User: The target is a DUF424 domain-containing protein, with this sequence: MFSYNLFEQGSDRMLAVCDDDIIGKSFGTGDIEITVSEFYAGKKTGEKEILDIARRSTIINAVGNRIVNLLIKNGLVESSSVLDIGGVKHAQVVST
The starting nanobody, numbered sequentially along its chain, is: EVQLVESGGGLVQAGGSLRLSCVASGITSLDGEQAWYRQPPGNERDWVATIVGKFTIYADSVKGRFTVSRDNAKNTLYLQMNSLEPEDTATYYCWDDEHAIWGQGTLVTVSS

The two are predicted to dock like this:
């Protein structure tokens, strides 16, 4: 299961998505850290629906090993753009 | 080396305003996504606002009162905070998504 928020402004749609089991956790140390905040905490969904949402989004911000690997597998995230922060994968995609 | 340095925090009375700045160094421009977070005393960091290009979004608790903006010529992210309330008291941090890096924070105290 995944947790997500969808933000819309004009023609842009931003998907903030995480693995549902990491909400409220922080990963990393010192200055290099990510917090899985309320930015990601929203509606829950499965793989098929989250892929449909991601394909329609112009901005994707994903945190979690399961969601990031899923997005890579489906060609929505390039593996070269993925950060590993304290053992958790994070990826951002922004359309120009 | 990439660094983010926040400034502009201080003591302000309820109903007042402050403008926070976050200056980036060690990179040529702020690209992609940046955000403001805040950490109330004894609590976790809470999301405040995010900016990606012209796209801006806010946590419900600050919507209509806070404005995030960016000046790329100065490599600076801003947070304009209006109608401040005591519950806005926190250390405010800027965050750069591309480098997953935080600043050291600037303390905002809102007195009643």
């Amino acid at each position: 299961m995944f947790s997500y928020n969808l933000f819309e402004q004009g023609s842009d749609r931003m998907l903030a998505v995480c693995d549902d089991d990491i909400i409220g956790k922080s990963f990393g140390t010192g200055d290099i850290e990510i917090t899985v905040s309320e930015f990601y905490a929203g509606k829950k969904t499965g793989e098929k629906e989250i892929l449909d949402i991601a394909r329609r989004s112009t901005i994707i911000n994903a945190v979690g090993n399961r969601i990031v690997n899923l997005l890579i597998k489906n060609g929505l995230v390039e593996s070269s753009s993925v950060l590993d922060i304290g053992g958790v994968k994070h990826a951002q995609v922004v359309s120009t | 080396e990439v660094q983010l340095v926040e400034s502009g925090g201080g003591l302000v009375q309820a109903g007042g305003s402050l403008r926070l700045s976050c200056v980036a160094s060690g990179i040529t421009s702020l690209d992609g996504e940046q955000a403001w977070y805040r950490q109330p005393p004894g609590n976790e960091r809470d999301w405040v606002a995010t900016i990606v290009g012209k796209f801006t979004i806010y946590a419900d608790s600050v919507k209509g009162r806070f404005t995030v903006s960016r000046d790329n010529a100065k490599n600076t992210l801003y947070l304009q905070m209006n109608s401040l309330e005591p519950e806005d008291t926190a250390t405010y941090y800027c965050w750069d998504d591309e480098h997953a890096i935080w600043g050291q924070g600037t303390l905002v105290t809102v007195s009643s």

Advisor: Every structure and outcome here is a model's prediction of the interface, not a laboratory measurement.

User: The first mutant is T50R, F55I and A100P. In CDR2, T50 grazes target F39, and F55 lies against target F7, E8, Q9, D12, M14 and I59. In CDR3, A100 touches target I85 and pairs backbones with target E33. Do these mutations weaken binding?

Advisor: Yes, predicted binding is far weaker, with no reliable placement on the target. Proline lacks a backbone NH, which could disrupt the pairing, and arginine may crowd target F39, but the effects can't be separated. The starting design remains the template.

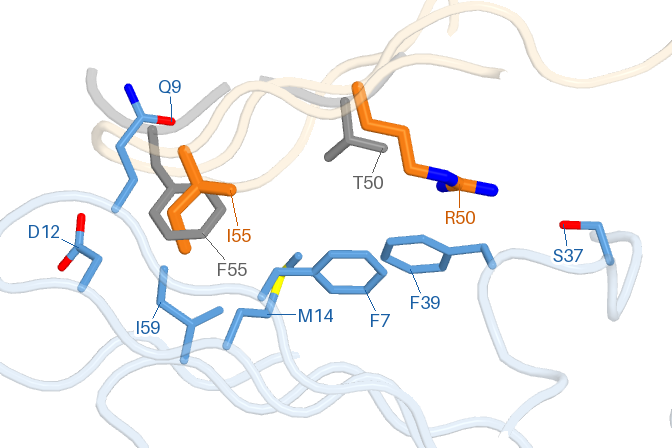
F55I and T50R near target F7, M14 and F39, with old side chains gray, new ones orange and target residues blue. Each close-up shows one of several predicted models, with close polar atoms joined by dashes; the text counts only contacts that most of the models share.

User: Next are E33Q, H99W and I101K. Binder E33, in CDR1, hydrogen-bonds to target N61, H99 skims target I32, and I101 touches target D31. Does the association become less stable?

Advisor: No, predicted stability is about the same, so the template stays. Q33 keeps the bond to target N61 and adds one to target Q92, K101 forms a salt bridge with target D31, and W99 makes only glancing contact. Binder position 33 apparently needs no negative charge.

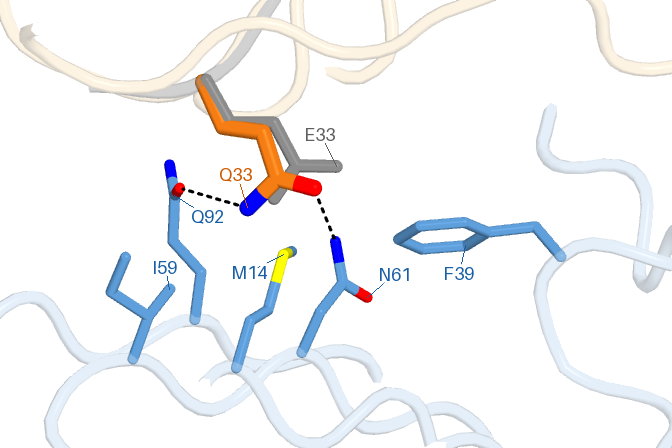
E33Q with target N61 and Q92.

User: Are D31N, G53R and E98N likely to harm binding? Binder D31 and G53 have no steady contacts, and E98 just brushes target L83.

Advisor: No, they are predicted to be beneficial, and this mutant becomes the template. R53 in CDR2 forms a salt bridge with target D12, rests against target V94 and hydrogen-bonds to the backbone of target S95. Binder N31 and N98 make little or no contact. Arginine's reach and charge plausibly explain the gain, though it isn't tested alone.

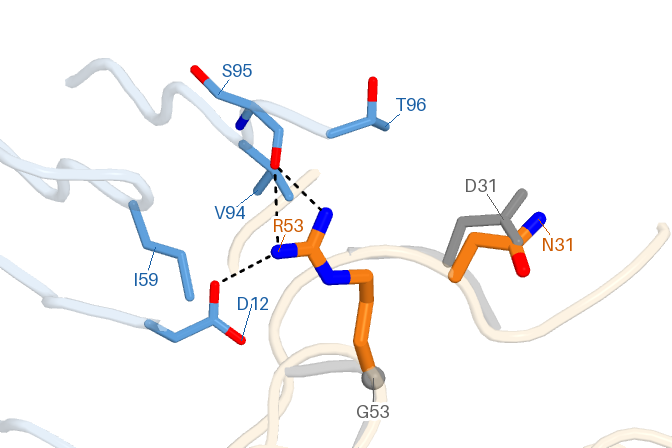
G53R and D31N, with target D12, V94 and S95.

User: In CDR3, D97 hydrogen-bonds to target N61 and H90, and A100 sits against target I85. Do D97Q and A100W weaken binding?

Advisor: Yes, greatly, according to the prediction, which finds no convincing complex. Glutamine lengthens and neutralizes a side chain that seems well matched to its polar partners, while tryptophan may be too bulky beside target I85.

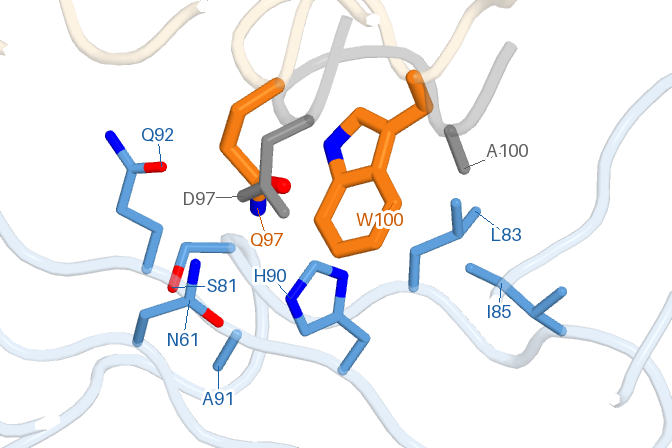
A100W and D97Q with target N61, I85 and H90.

User: Binder E33 still bonds to target N61, and I101 lightly touches target D31 and I32. Do E33K and I101D make the association less stable?

Advisor: Yes, it is predicted to be far less stable, with no dependable binding arrangement. D101 could be repelled by target D31, and lysine may be a poor fit near target N61.

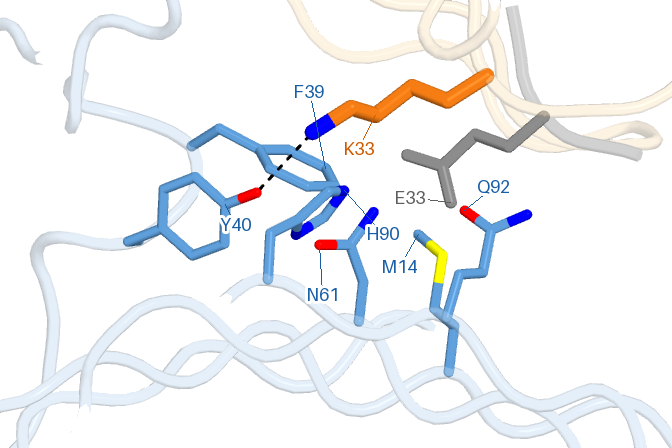
E33K with target F39, N61 and Q92.

User: Is E33K likely to be harmful when paired with T56L instead? T56, in CDR2, has a backbone hydrogen bond to target Q9.

Advisor: Yes, likely very harmful, as the model again can't settle on a complex. Lysine is common to both mutants, which casts suspicion on a positive charge at binder position 33, although each has another mutation that could contribute.

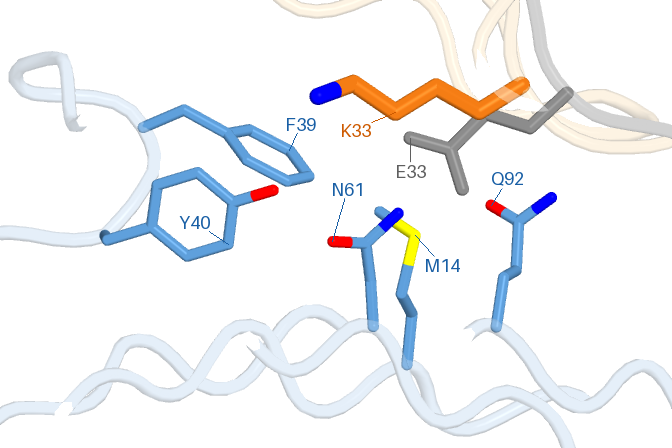
E33K with target M14, Y40 and N61.

User: Do E33Y, F55L and T56Y weaken binding? Binder E33 bonds to target N61, T56 bonds to target Q9, and F55 covers the patch around target F7, M14 and I59.

Advisor: Yes, modelled binding is weaker. Y33 trades its hydrogen bond for contact with target M14, F39 and Q92. L55 loses target F7 and I59, Y56 only grazes target Q9, and framework W47 also loses target F7. Leaving that aromatic ring less covered may be part of the cost.

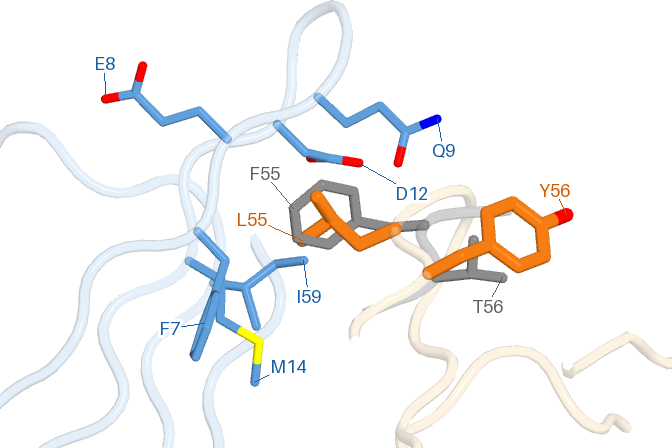
F55L and T56Y with target F7, Q9, M14 and I59.

User: Now F55I comes with I57P. F55 spans that same patch, and I57 touches target F7. Does the association become less stable?

Advisor: No, it is predicted to become more stable, making this the new template. I55 holds target F7, E8 and Q9, P57 keeps target F7, and binder T50 and V52 gain contact with target F39 and M14, respectively. Proline may stiffen CDR2 in a useful shape. The result also suggests that F55I alone didn't sink the first mutant.

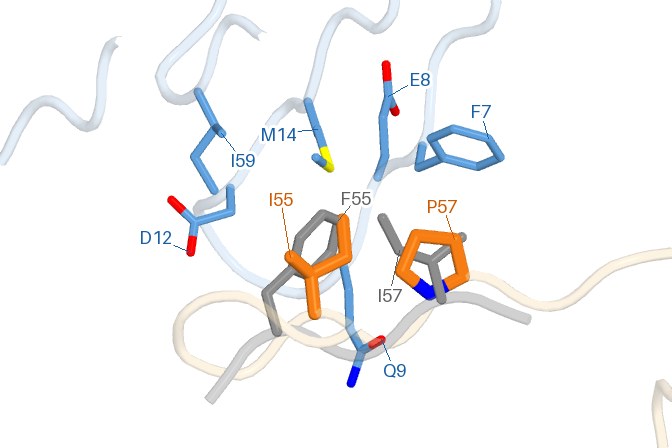
F55I and I57P with target F7, E8 and Q9.

User: Are V52I and D97L likely to be harmful? V52 rests on target M14 and I59, and D97 now hydrogen-bonds to target N61, H90 and Q92.

Advisor: Yes, the prediction is that they are, so the template is unchanged. I52 keeps valine's contacts. L97 lies against target H90 and Q92 but cannot hydrogen-bond through its side chain, and binder N98 loses its bond to target Q92. The lost polar network is the likelier cause.

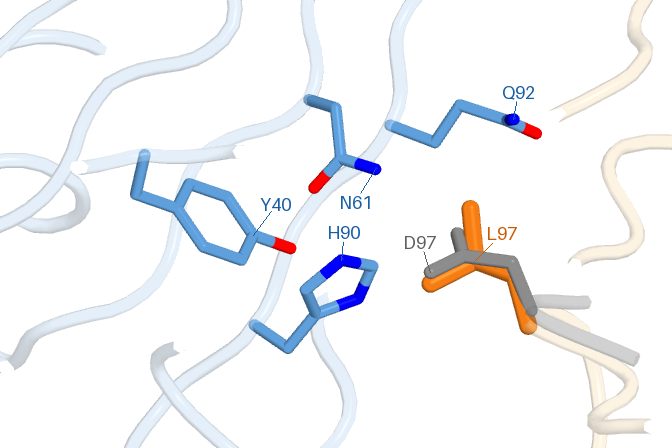
D97L with target N61, H90 and Q92.

User: What about D97Q with A100V? D97 makes those hydrogen bonds, while A100 touches target I85 and pairs backbones with target E33. Is binding weakened?

Advisor: Yes, the computed loss is large. Q97 keeps a hydrogen bond only to target H90, and V100 touches target I32 and I85 but loses the backbone pairing. Even a polar replacement seems unable to reproduce aspartate's fit.

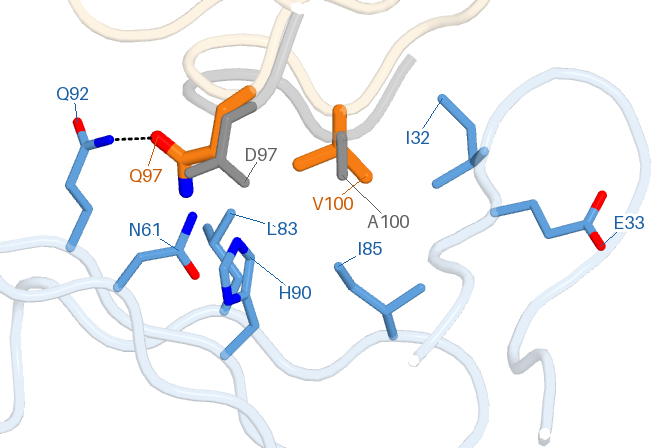
D97Q and A100V with target I32, N61, I85 and H90.

User: K54, in CDR2, has a backbone hydrogen bond to target Q9, and D97 bonds to target N61, H90 and Q92. Do K54I and D97G destabilize the association?

Advisor: Yes, it is expected to be much less stable. I54 preserves the backbone bond, whereas G97 merely skims target L83 and H90. Removing the aspartate side chain, and perhaps loosening CDR3, probably accounts for the drop.

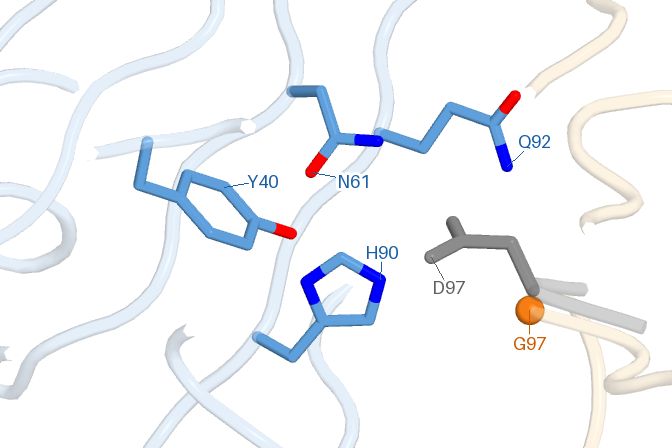
D97G with target N61, H90 and Q92.

User: Are E33T, D97Y and A100M likely to be harmful? Binder E33 and D97 share target N61 as a partner, and A100 lies by target I85 and E33.

Advisor: Yes, they are predicted to be harmful. T33 bonds to target Q92 instead, and Y97 contacts target F39. M100 reaches target I34, L83, I85 and H90 but gives up the backbone pairing. The added nonpolar contact apparently doesn't repay the lost hydrogen bonds.

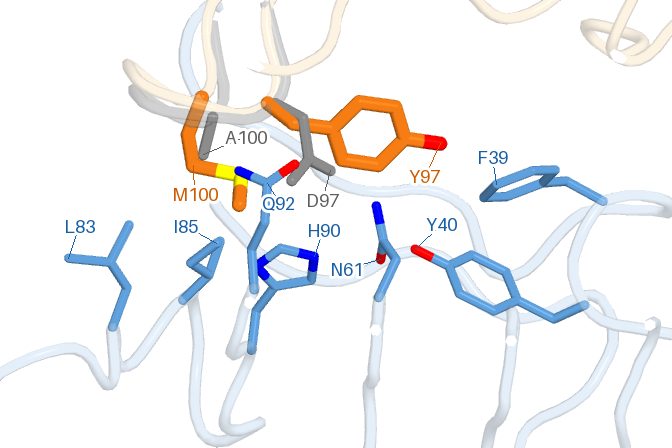
A100M and D97Y with target F39, L83, I85 and H90.

User: I55 touches target F7, E8 and Q9, while I101 brushes target D31 and I32. Do I55H and I101A weaken binding?

Advisor: Yes, predicted binding is much weaker. Yet H55 hydrogen-bonds to the backbone of target F7 and reaches target D12, M14 and I59, while A101 still skims target D31. The contacts don't explain this result, though partly burying a polar ring could be costly.

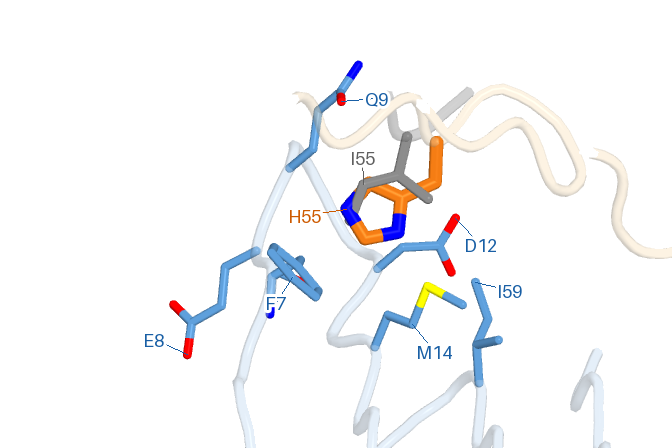
I55H with target F7, D12, M14 and I59.

User: Do V52R, P57Q and I101V make the association less stable? V52 sits on target M14 and I59, P57 on target F7, and I101 is at the margin by target D31.

Advisor: Yes, far less stable in the prediction, which yields no trustworthy complex. Forcing a long, charged arginine against nonpolar target M14 and I59 is a plausible cause, as is losing proline's rigidity.

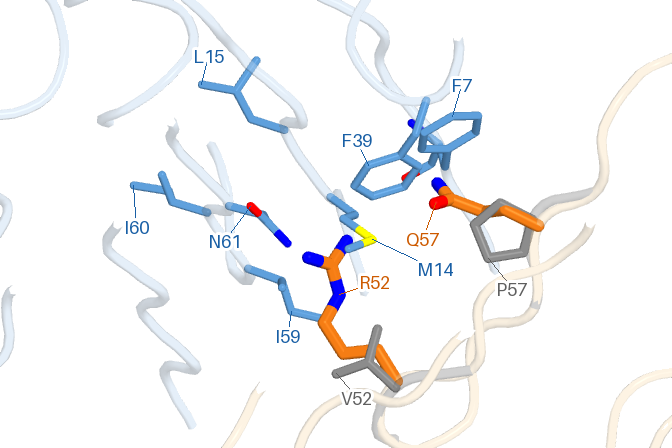
V52R and P57Q, laid onto the template's pose, with target F7, M14 and I59.

User: Are L30D, E33L and V52I likely to be harmful? L30 has no steady contact, binder E33 bonds to target N61, and V52 touches target M14 and I59.

Advisor: No, they are predicted to be beneficial, and this mutant takes over as the template. L33 gives up the hydrogen bond and settles against target F39, I52 keeps valine's partners, and binder I55 gains target M14. D30 makes no steady contact. Leucine and isoleucine may fill this nonpolar surface more snugly, though neither is isolated.

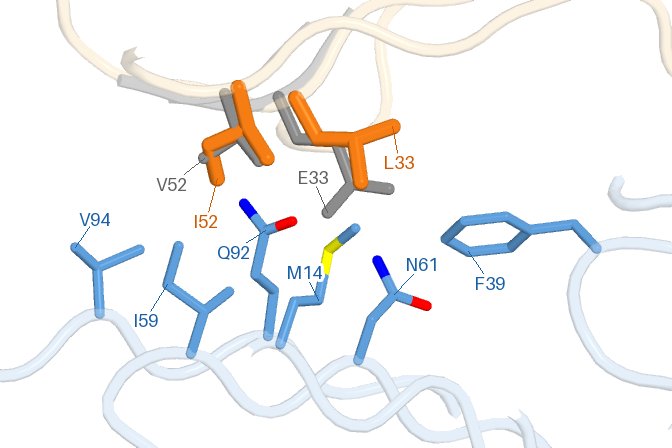
E33L and V52I with target M14, F39, I59 and N61.

User: Do S29T, H99R and A100V weaken binding? S29 and H99 have no steady contacts, and A100 touches target I85 and pairs with the backbone of target E33.

Advisor: No, predicted binding looks unaffected, and the template stays. T29 and R99 don't engage the target. V100 adds target I32 but loses its backbone pairing, and framework W102 loses its own with target D31. Valine seems tolerable here, which points to D97Q as the main problem when those two are combined.

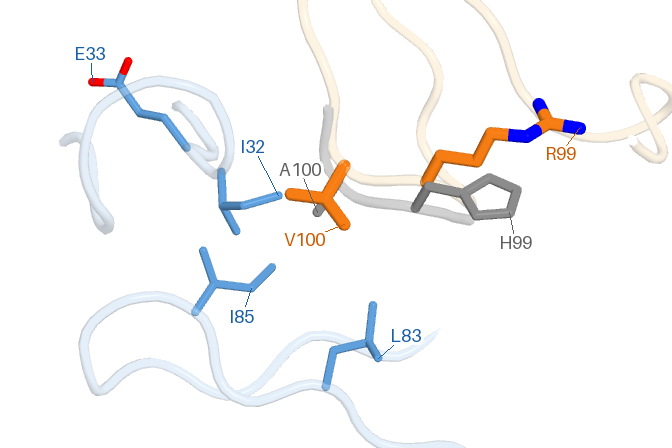
A100V and H99R with target I32, E33 and I85.

User: Do T50P, I52L and K54W make the association less stable? T50 touches target F39, I52 touches target M14 and I59, and K54 grazes target Q9.

Advisor: Yes, predicted stability falls sharply. P50 keeps target F39 and W54 has a backbone bond to target Q9, but L52 loses target M14. Binder L33, Y37 and R53 also lose packing against target F39, S37 and D12, respectively. Proline may distort the strand entering CDR2, or leucine's different branching may fit poorly.

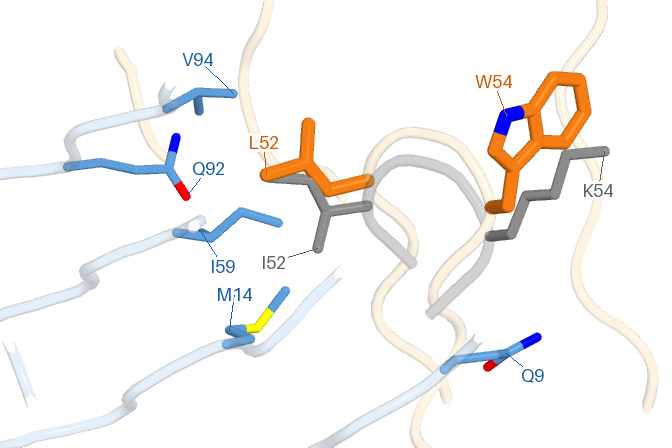
I52L and K54W with target Q9, M14 and I59.

User: Which design is best overall?

Advisor: It is the template carrying L30D, D31N, E33L, V52I, G53R, F55I, I57P and E98N, predicted to bind far better than the start, with a confidently modelled interface.
Its sequence is: EVQLVESGGGLVQAGGSLRLSCVASGITSDNGLQAWYRQPPGNERDWVATIIRKITPYADSVKGRFTVSRDNAKNTLYLQMNSLEPEDTATYYCWDDNHAIWGQGTLVTVSS

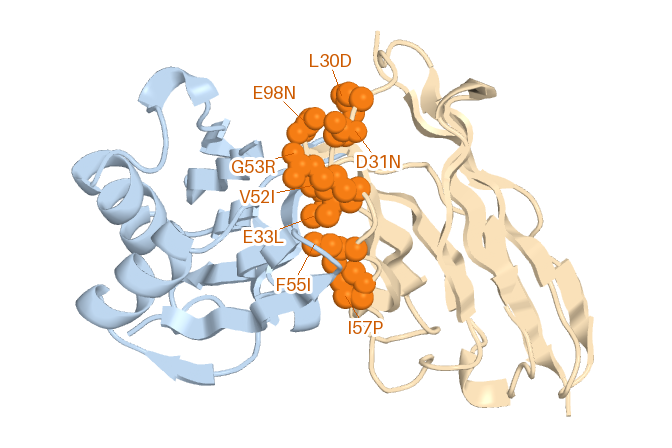
The final complex, with the target pale blue, the binder pale orange and side chains that differ from the start as orange spheres.

User: What does this target want from a binder?

Advisor: The predictions favor nonpolar side chains over target F7, M14, F39 and I59: leucine at binder position 33, valine or isoleucine at 52, and isoleucine at 55 with proline at 57, supported by binder W47 and T50. At that patch's edge, they favor arginine at 53 to pair with target D12.

In CDR3 they favor aspartate at 97, bonded to target N61 and H90; every mutant replacing it fares worse. A small residue at 100 suits target I85, and binder A100 and W102 pair backbones with target E33 and D31. Binder Y37, W95 and N98 add contacts with target S37, I34 and Q92, respectively, while binder positions 29 and 99 seem permissive.

The predictions argue against lysine at binder position 33, arginine at 50 or 52, histidine at 55, proline at 50 or 100, tryptophan at 100 and aspartate at 101. Those cautions are tentative, because each mutation appears only alongside others.